# Mutating a minibinder against an NmrA-like domain-containing protein

The starting design was an 83-residue minibinder that sat against an NmrA-like domain-containing protein using one strand and two helices. All structures and binding outcomes here were computed, with nothing measured at the bench.

Target sequence: MVDEAVKAGVKHFVYGSVERGGDEKSWENETPIPHFESKYQIEHYLKEKAGSMGWTILRPVAFMDNLAPGFPTQVFMAAMRETLGSKPNQWIAVKDIGIFAALAFKNPQQYTHKAIGLAGDELTHQQLSQAFEKKTGQPLEGTFWFLGSFLKYMVAELGTMIDWFASDGYKANIPELKKMHPGLMDLETWIEKESAFATKS

Starting binder: QSERETARVLRRELRRARRAGNEPEDVRVVILDSRSEARKVKEVLEEMFPDYTVVGEPAGGGPFVFVVAATPEERRRLRRRRQ

Here is the predicted structure of the unmutated complex.
Amino acid sequence: MVDEAVKAGVKHFVYGSVERGGDEKSWENETPIPHFESKYQIEHYLKEKAGSMGWTILRPVAFMDNLAPGFPTQVFMAAMRETLGSKPNQWIAVKDIGIFAALAFKNPQQYTHKAIGLAGDELTHQQLSQAFEKKTGQPLEGTFWFLGSFLKYMVAELGTMIDWFASDGYKANIPELKKMHPGLMDLETWIEKESAFATKS
Amino acid sequence: QSERETARVLRRELRRARRAGNEPEDVRVVILDSRSEARKVKEVLEEMFPDYTVVGEPAGGGPFVFVVAATPEERRRLRRRRQ
């Protein structure tokens, strides 16, 4: 794909990657997660083979948009609660990923040859649940612990990923991102403006 | 692998942009992996770049490729400004 874009004379190439422990560390951190490792390899190929083509690598963290009403989210949140304990996780609204892609095209001088971790908020499980209670009247609770454990057992890559959240975790620079995009949504704002939970307002 | 499929989709979309008359310097690419990500990102790009066409289908499995190419009207403006 990179070679095709270079051959065609593409002006700017934005690659959707994944955050892997901070902007500098992500360059060197493959992780044990196969999907993350694949993106690591593509990032290095792009950097080495782009030639004169402009590029930007966007490295989103966990998507807020994956939080939907229903039992599957409750099982996932049980796995997160039991594995991370009091350790926070970072979250990004998908709309903000799109805004950063657009900013990369609008401001090439600032974004060309940059790899940027993207997060809008950093929350413990308890803080996340409290944000939902505040904005919807209901906390976002995980279900029974053993269902979270079962999910991690049955979906091995997801289990490896959740374990990585606890051992290493996402480390995007949220204060710097807010300077670049003042409208960057925290979780409460996303719940209100973009989420499936907002349909009650 | 998904890399080979992405390359095939990208070649197709770049060919379509070229046939529509886009100059290489007016073409941009976005590569994304998830359907929910791709749909929302396409909406944002269309809103922020009304003088450009976002081409790419968020449906189906595999990587999502957007080619962002100038509309015919914007191509005419760009040619005038480059004179």

The binder's first strand paired with the target backbone from Lys11 to Gly16. Its first helix lay against target Met1, Glu4 and Ala5, while its second covered the largely nonpolar helical face from target Val94 to Lys106. Below, residues are the binder's unless marked as the target's.

## Round 1

In p.Ala7Gly/p.Arg28Ala, the original alanine grazed target Met1 and Glu4, and the arginine rested on target Phe105, near the target's like-charged Lys11. Basically, the pair pushed predicted binding downward, and it was dropped. Ala28 still met target Phe105, but Val30 lost target Val14. Any charge relief was perhaps outweighed by poorer packing or by glycine loosening the helix.

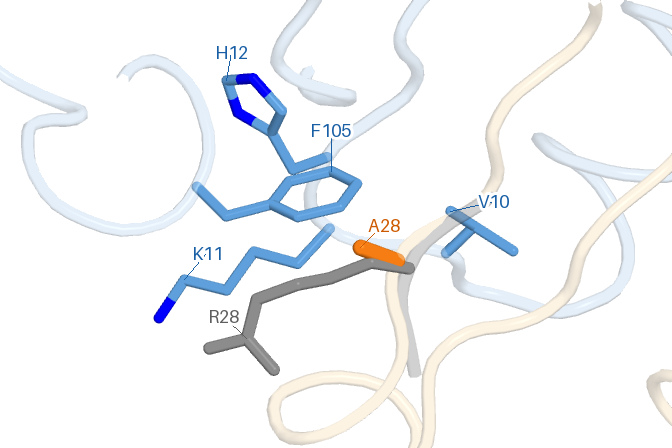
Position 28 in p.Arg28Ala, old side chain gray and new orange, with target Val10, Lys11, His12 and Phe105 in blue. The close-ups each come from a single predicted structure, whose polar contacts are dashed; the description keeps to bonds found in a majority of the models.

## Round 2

Next, p.Thr6Tyr/p.Arg28Ala removed the same arginine and replaced a threonine lying on target Met1. For this variant, modelled binding strength shrank relative to the start. Tyr6 found no new partner, and Ala28 touched target His12 and Phe105. The shared mutation suggested that Arg28 was useful, though neither round isolated it.

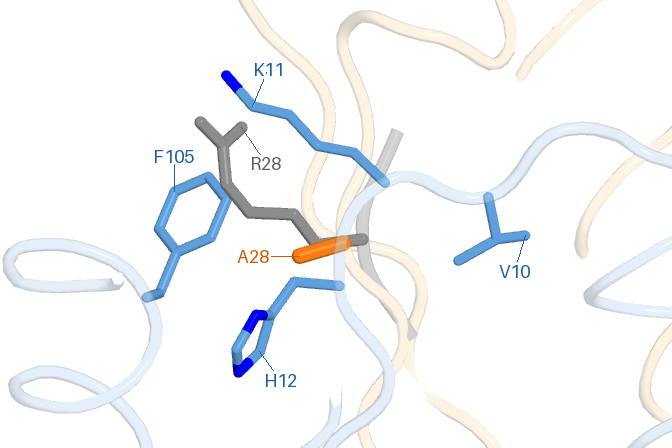
The p.Arg28Ala site with target Val10, Lys11, His12 and Phe105.

## Round 3

Before p.Val30Met/p.Asp33Asn, the valine touched target Val14 and Phe105, and the aspartate formed a salt bridge with target Lys39. The variant's predicted hold was about as strong as that of the starting design, which stayed. Met30 added target Ala101, and Asn33 hydrogen-bonded to the backbone of target Gly16, possibly offsetting the lost bridge.

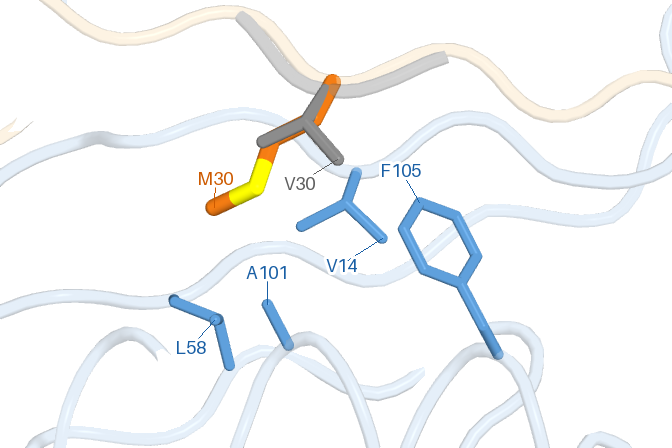
The p.Val30Met site with target Val14, Leu58, Ala101 and Phe105.

## Round 4

The pair p.Leu14Ala/p.Leu45Phe replaced one leucine skimming target Ala8 and Val10 and another seated on target Ala102 and Phe105. Were the binder to take these on, the expected result would be a loss of binding. Phe45 gained target Ala101, but Ala14 fell short of target Val10. Either lost reach or aromatic bulk could have been responsible.

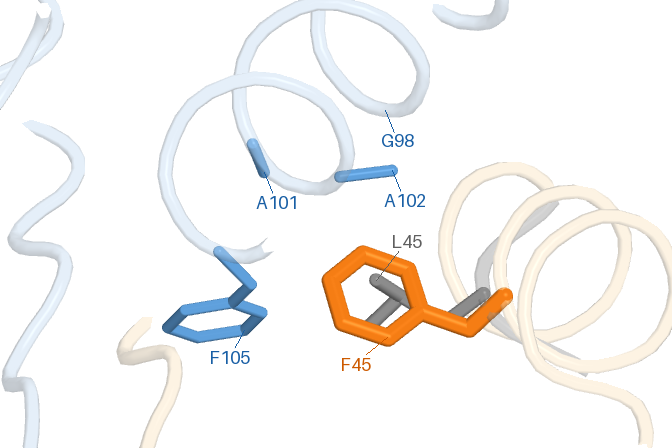
Target Gly98, Ala101, Ala102 and Phe105 around p.Leu45Phe.

## Round 5

In p.Val41Met/p.Met48Ile, the valine had covered target Ile97 and Gly98, and the methionine target Ile99, Ala102 and Lys106. Taken alone, the prediction said this variant might well bind as tightly as the start, which was retained. Met41 traded target Ile97 for Ala101, and Ile48 lost target Ile99. Staying hydrophobic probably made both tolerable.

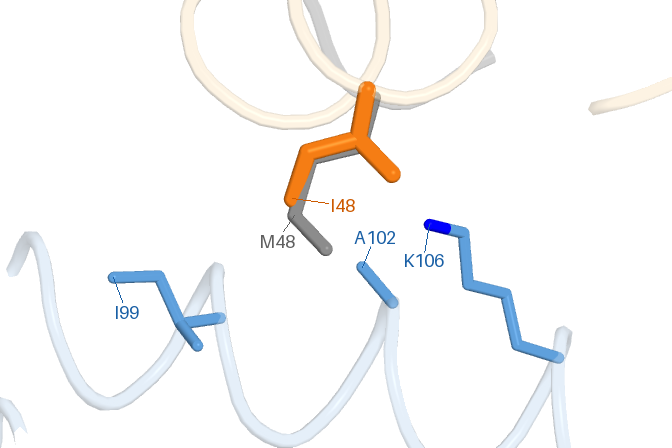
The p.Met48Ile site with target Ile99, Ala102 and Lys106.

## Round 6

The loop mutations p.Glu25Met/p.Pro58Arg replaced a glutamate brushing target Gly9 and Lys11 and a proline with no lasting target contact. On this prediction, they would make binding weaker. Neither new residue engaged the target further. Glu37 lost target Ile97 and Met48 lost target Lys106, but that also happened in round 3, so the contacts left the decline unexplained.

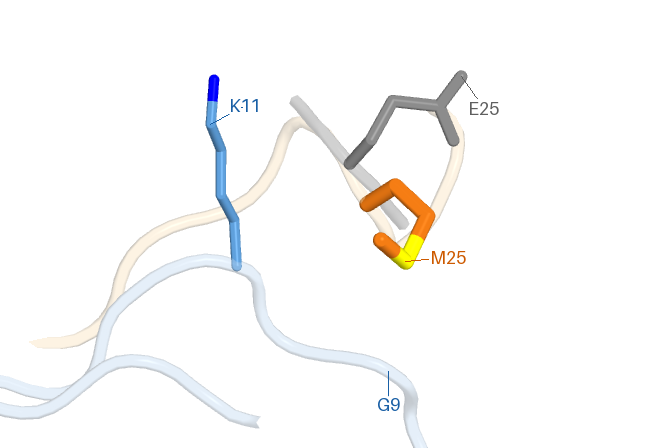
Target Gly9 and Lys11 beside p.Glu25Met.

## Round 7

With p.Leu14Met/p.Val29Thr, the lightly engaged leucine changed alongside a valine nestled against target Val10 and Phe13. Basically, this pushed computed binding downward. Met14 settled onto target Ala8 and Val10, while Thr29 kept the backbone pairing but lost target Phe13. A hydroxyl may have been unwelcome in that greasy spot.

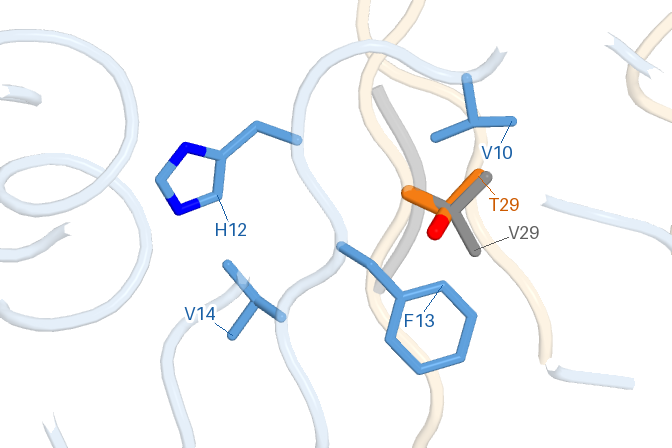
The p.Val29Thr site with target Val10, His12, Phe13 and Val14.

## Round 8

Before p.Ile31Leu/p.Phe49Met, the isoleucine touched target Met1, Phe13 and Tyr15, and the phenylalanine target Ala102, Phe105 and Lys106. For this variant, predicted binding strength grew, making it the best design so far, and both mutations were carried forward. Leu31 kept those partners and its backbone bonds to target Val14 and Gly16. Met49 let go of target Lys106, and Leu45 gained target Ala101. Reshaped hydrophobic side chains perhaps seated better, though neither could be credited separately.

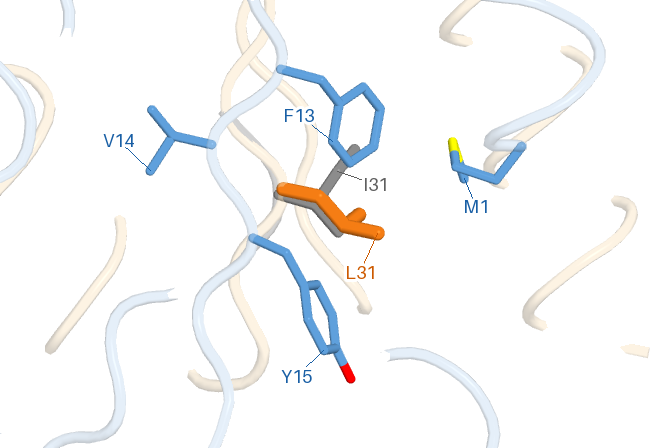
Target Met1, Phe13, Val14 and Tyr15 around p.Ile31Leu.

## Round 9

In p.Glu37Asp/p.Val41Leu, the glutamate had leaned on target Phe63 and Val94, and the valine on target Ile97 and Gly98. The modelled hold was weaker than in the best design so far. Asp37 lost target Phe63 and sat near target Asp65, while Leu41 traded target Gly98 for Val94. Repulsion between the acids or shifted packing could explain it.

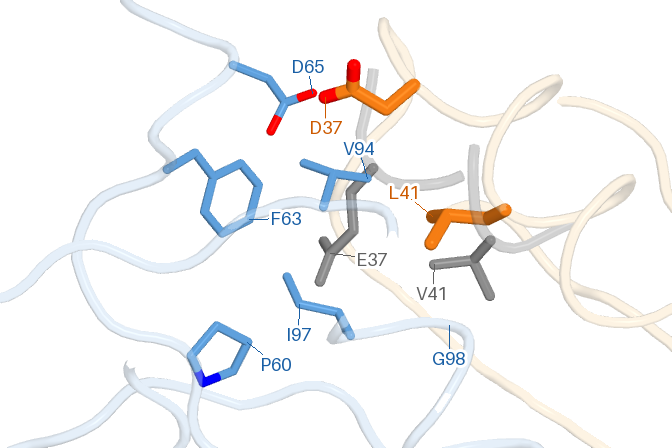
The p.Glu37Asp/p.Val41Leu sites with target Phe63, Asp65, Val94, Ile97 and Gly98.

## Round 10

The pair p.Arg28Ser/p.Val41Trp changed that valine again, plus the arginine then touching target Lys11, His12 and Phe105. Were the binder to adopt both, the predicted result would be a large loss of binding. Ser28 lost target Lys11, and Trp41 added target Val14, Leu58 and Ala101. Val30 came off target Val14, suggesting that the big ring crowded its neighbours.

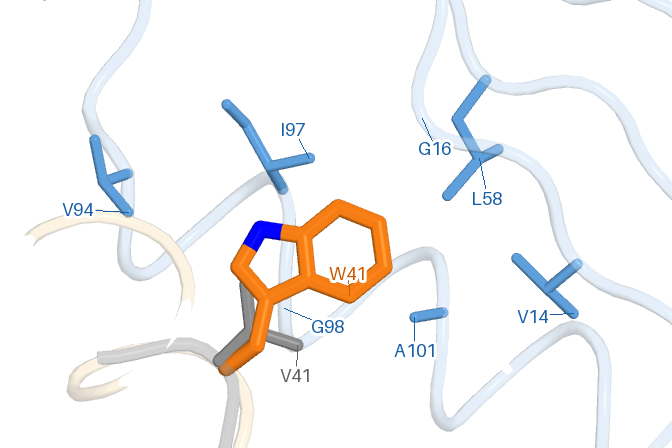
Target Val14, Leu58, Ile97, Gly98 and Ala101 around p.Val41Trp.

## Round 11

Neither alanine replaced in p.Ala59Gly/p.Ala70Pro, one in a loop and one in the third strand, consistently touched the target. Taken alone, the prediction said this variant might well bind more tightly than the best design so far, and both mutations were kept. The new residues also stayed off the target, but Pro63 gained target Met1. Altered backbone preferences may have repositioned that loop, though direct contacts gave no explanation.

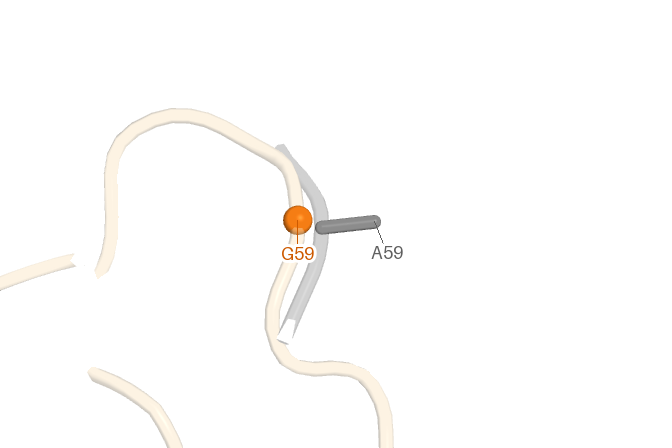
The p.Ala59Gly site, with no target residue close enough to draw.

## Round 12

In p.Arg11Tyr/p.Leu14Lys, the arginine had formed a salt bridge with target Glu4, and the leucine by then rested on target Ala8 and Val10. On this prediction, the pair would make binding far weaker. Tyr11 disengaged, Lys14 only grazed target Lys7 and Ala8, and Leu31 and Pro63 lost target Met1. Putting a charge on a nonpolar patch plausibly helped unseat the first helix.

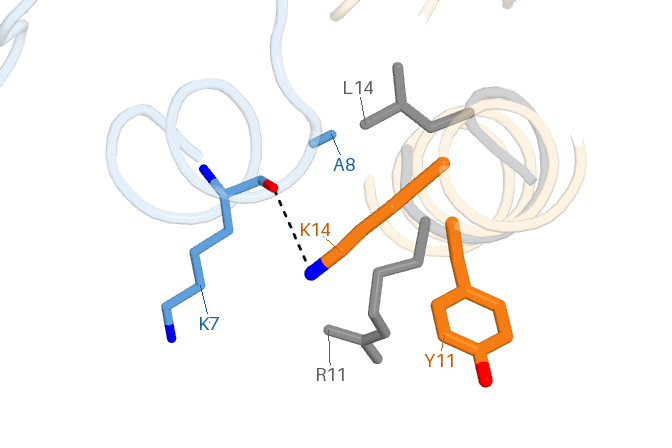
The p.Arg11Tyr/p.Leu14Lys sites with target Lys7 and Ala8, the old binder overlaid on the new pose.

## Round 13

Next, p.Arg11Lys/p.Asp33Asn changed the residues bridging to target Glu4 and Lys39, respectively. Basically, predicted binding went nowhere, and the pair was not adopted. Both salt bridges disappeared, although Asn33 still touched target Lys39 and bonded to the backbone of target Gly16. Neither bridge therefore seemed essential.

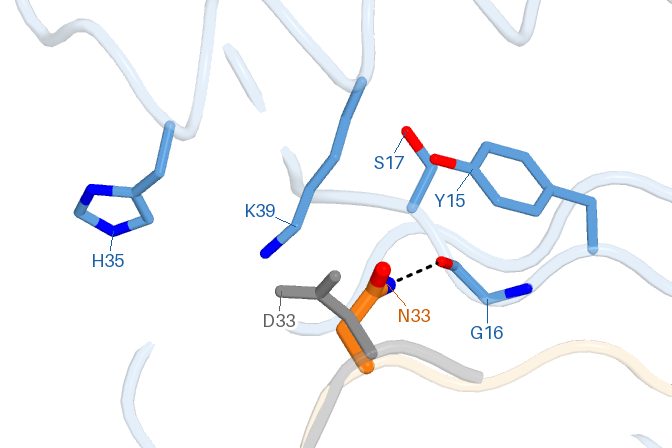
Target Tyr15, Gly16, Ser17, His35 and Lys39 around p.Asp33Asn.

## Round 14

Before p.Leu45Asn/p.Met48Tyr, the leucine covered target Ala101, Ala102 and Phe105, while the methionine touched target Ile99 and Ala102 and made a backbone hydrogen bond to target Lys106. For this variant, expected binding strength shrank. Tyr48 preserved the methionine's contacts, but Asn45 hardly reached the target, making the small polar residue the likelier cause.

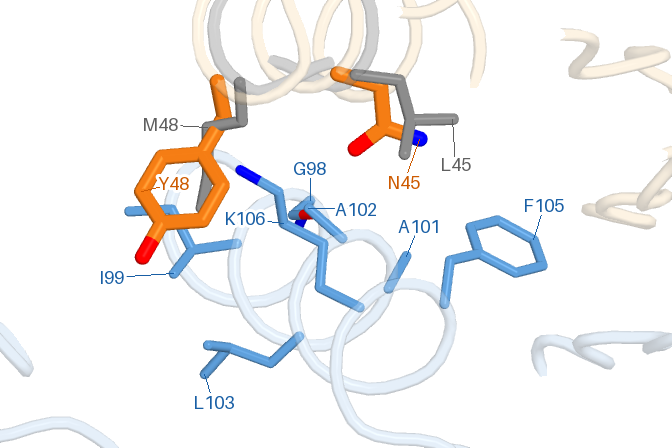
The p.Leu45Asn/p.Met48Tyr sites with target Ile99, Ala101, Ala102, Phe105 and Lys106.

## Round 15

The mutations p.Glu3Met/p.Leu14Phe replaced a glutamate brushing target Met1 and the leucine on target Ala8 and Val10. The variant's predicted grip was weaker than that of the best design so far. Phe14 kept the same partners, while Met3 and Pro63 both left target Met1. The ring may have fitted less comfortably, but the contacts were inconclusive.

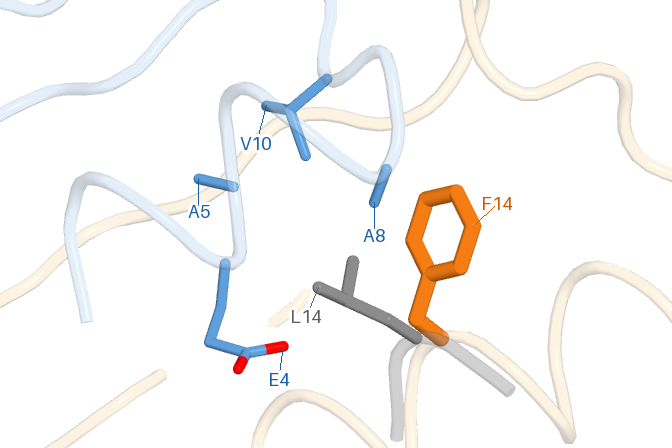
Target Glu4, Ala5, Ala8 and Val10 around p.Leu14Phe.

## Round 16

In p.Leu32Arg/p.Glu37Lys, the leucine had skimmed target Gly16 and the glutamate had rested on target Phe63. Were the binder to take these on, the modelled result would be a steep loss of binding. Arg32 only grazed target Phe63 and Ile97, Lys37 added target Asp65 and Val94, and Val41 lost target Ile97. Crowding positive charges beside nonpolar residues was probably costly.

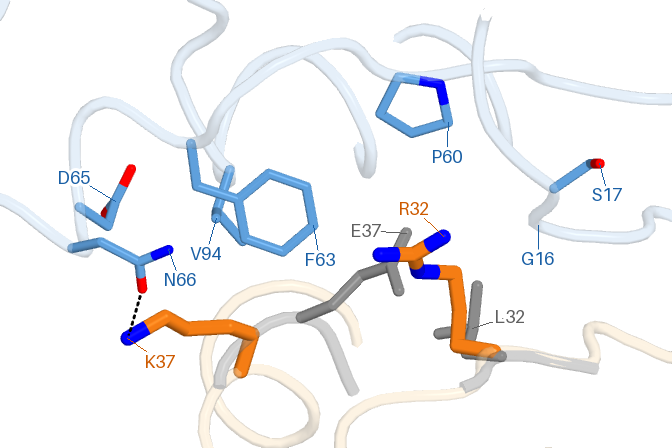
The p.Leu32Arg/p.Glu37Lys sites with target Gly16, Phe63, Asp65 and Val94.

## Round 17

The pair p.Glu25Trp/p.Arg28Tyr replaced the glutamate near target Gly9 and Lys11 and the arginine on target Phe105. Taken alone, the prediction said this variant might well bind far less tightly than the best design so far. Tyr28 added target Val14 and Ala101. Trp25 took over the backbone bond to target Lys11, and Val27 moved to target His12, suggesting that the aromatics distorted the strand pairing.

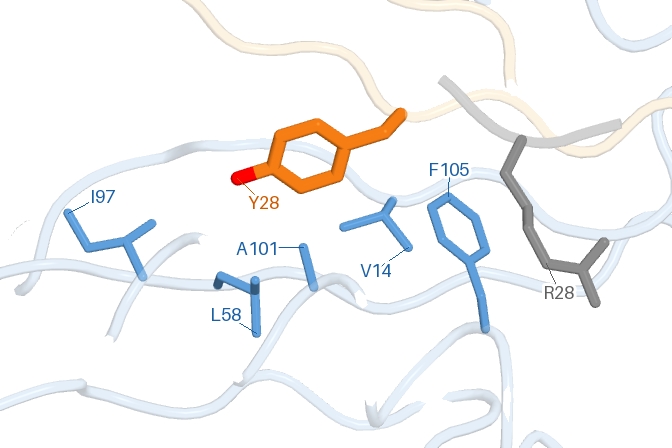
The p.Arg28Tyr site with target Val14, Leu58, Ile97, Ala101 and Phe105, the old binder overlaid on the new pose.

## Round 18

With p.Arg11Gln/p.Leu31Pro, the arginine bridging to target Glu4 changed alongside the leucine bonded to the backbone of target Val14 and Gly16. On this prediction, binding would become much weaker. Gln11 touched target Glu4 without the bridge, and Pro31 lost both backbone bonds and its contact with target Tyr15. Proline lacks an amide hydrogen, so broken strand pairing was the likely reason.

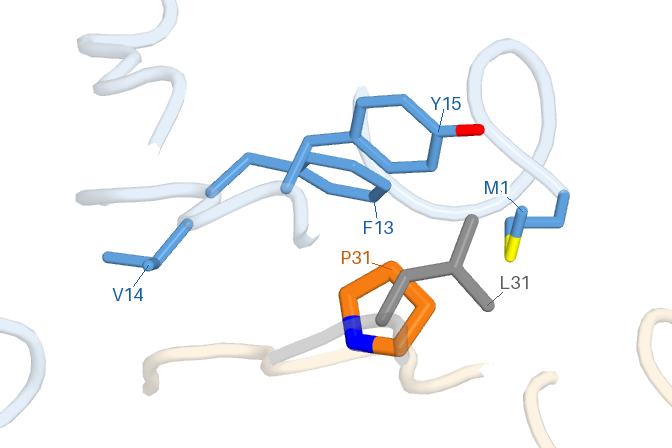
Target Met1, Phe13, Val14 and Tyr15 around p.Leu31Pro.

## What this target wants

The overall best design carried p.Ile31Leu/p.Phe49Met/p.Ala59Gly/p.Ala70Pro, from rounds 8 and 11. Its predicted binding was far better than the start's, with a confidently modelled interface.

Final binder: QSERETARVLRRELRRARRAGNEPEDVRVVLLDSRSEARKVKEVLEEMMPDYTVVGEPGGGGPFVFVVAPTPEERRRLRRRRQ

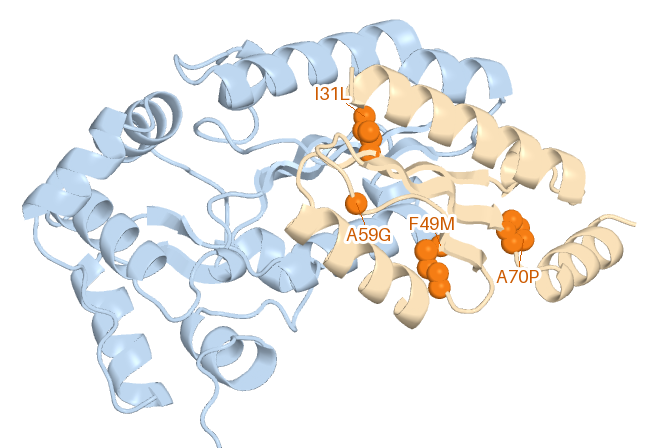
The final complex, target pale blue and binder pale orange, with side chains that differ from the start as orange spheres.

The predictions favored an intact strand pairing through Val27, Val29 and Leu31, with nonpolar side chains at 29 and 31 against target Phe13. Along the target helix, they favored hydrophobic residues of moderate size: Val41, Val44, Leu45, Met48 and Met49. Every variant replacing Leu14, Arg28 or Glu37 fared worse, though always with a second mutation present. The salt bridges at 11 and 33 looked negotiable, and changes away from the interface could help.

The things to avoid, on these predictions, were proline in the pairing strand, polar residues at 14, 29 or 45, large aromatics at 25, 28 or 41, and paired positive charges at 32 and 37.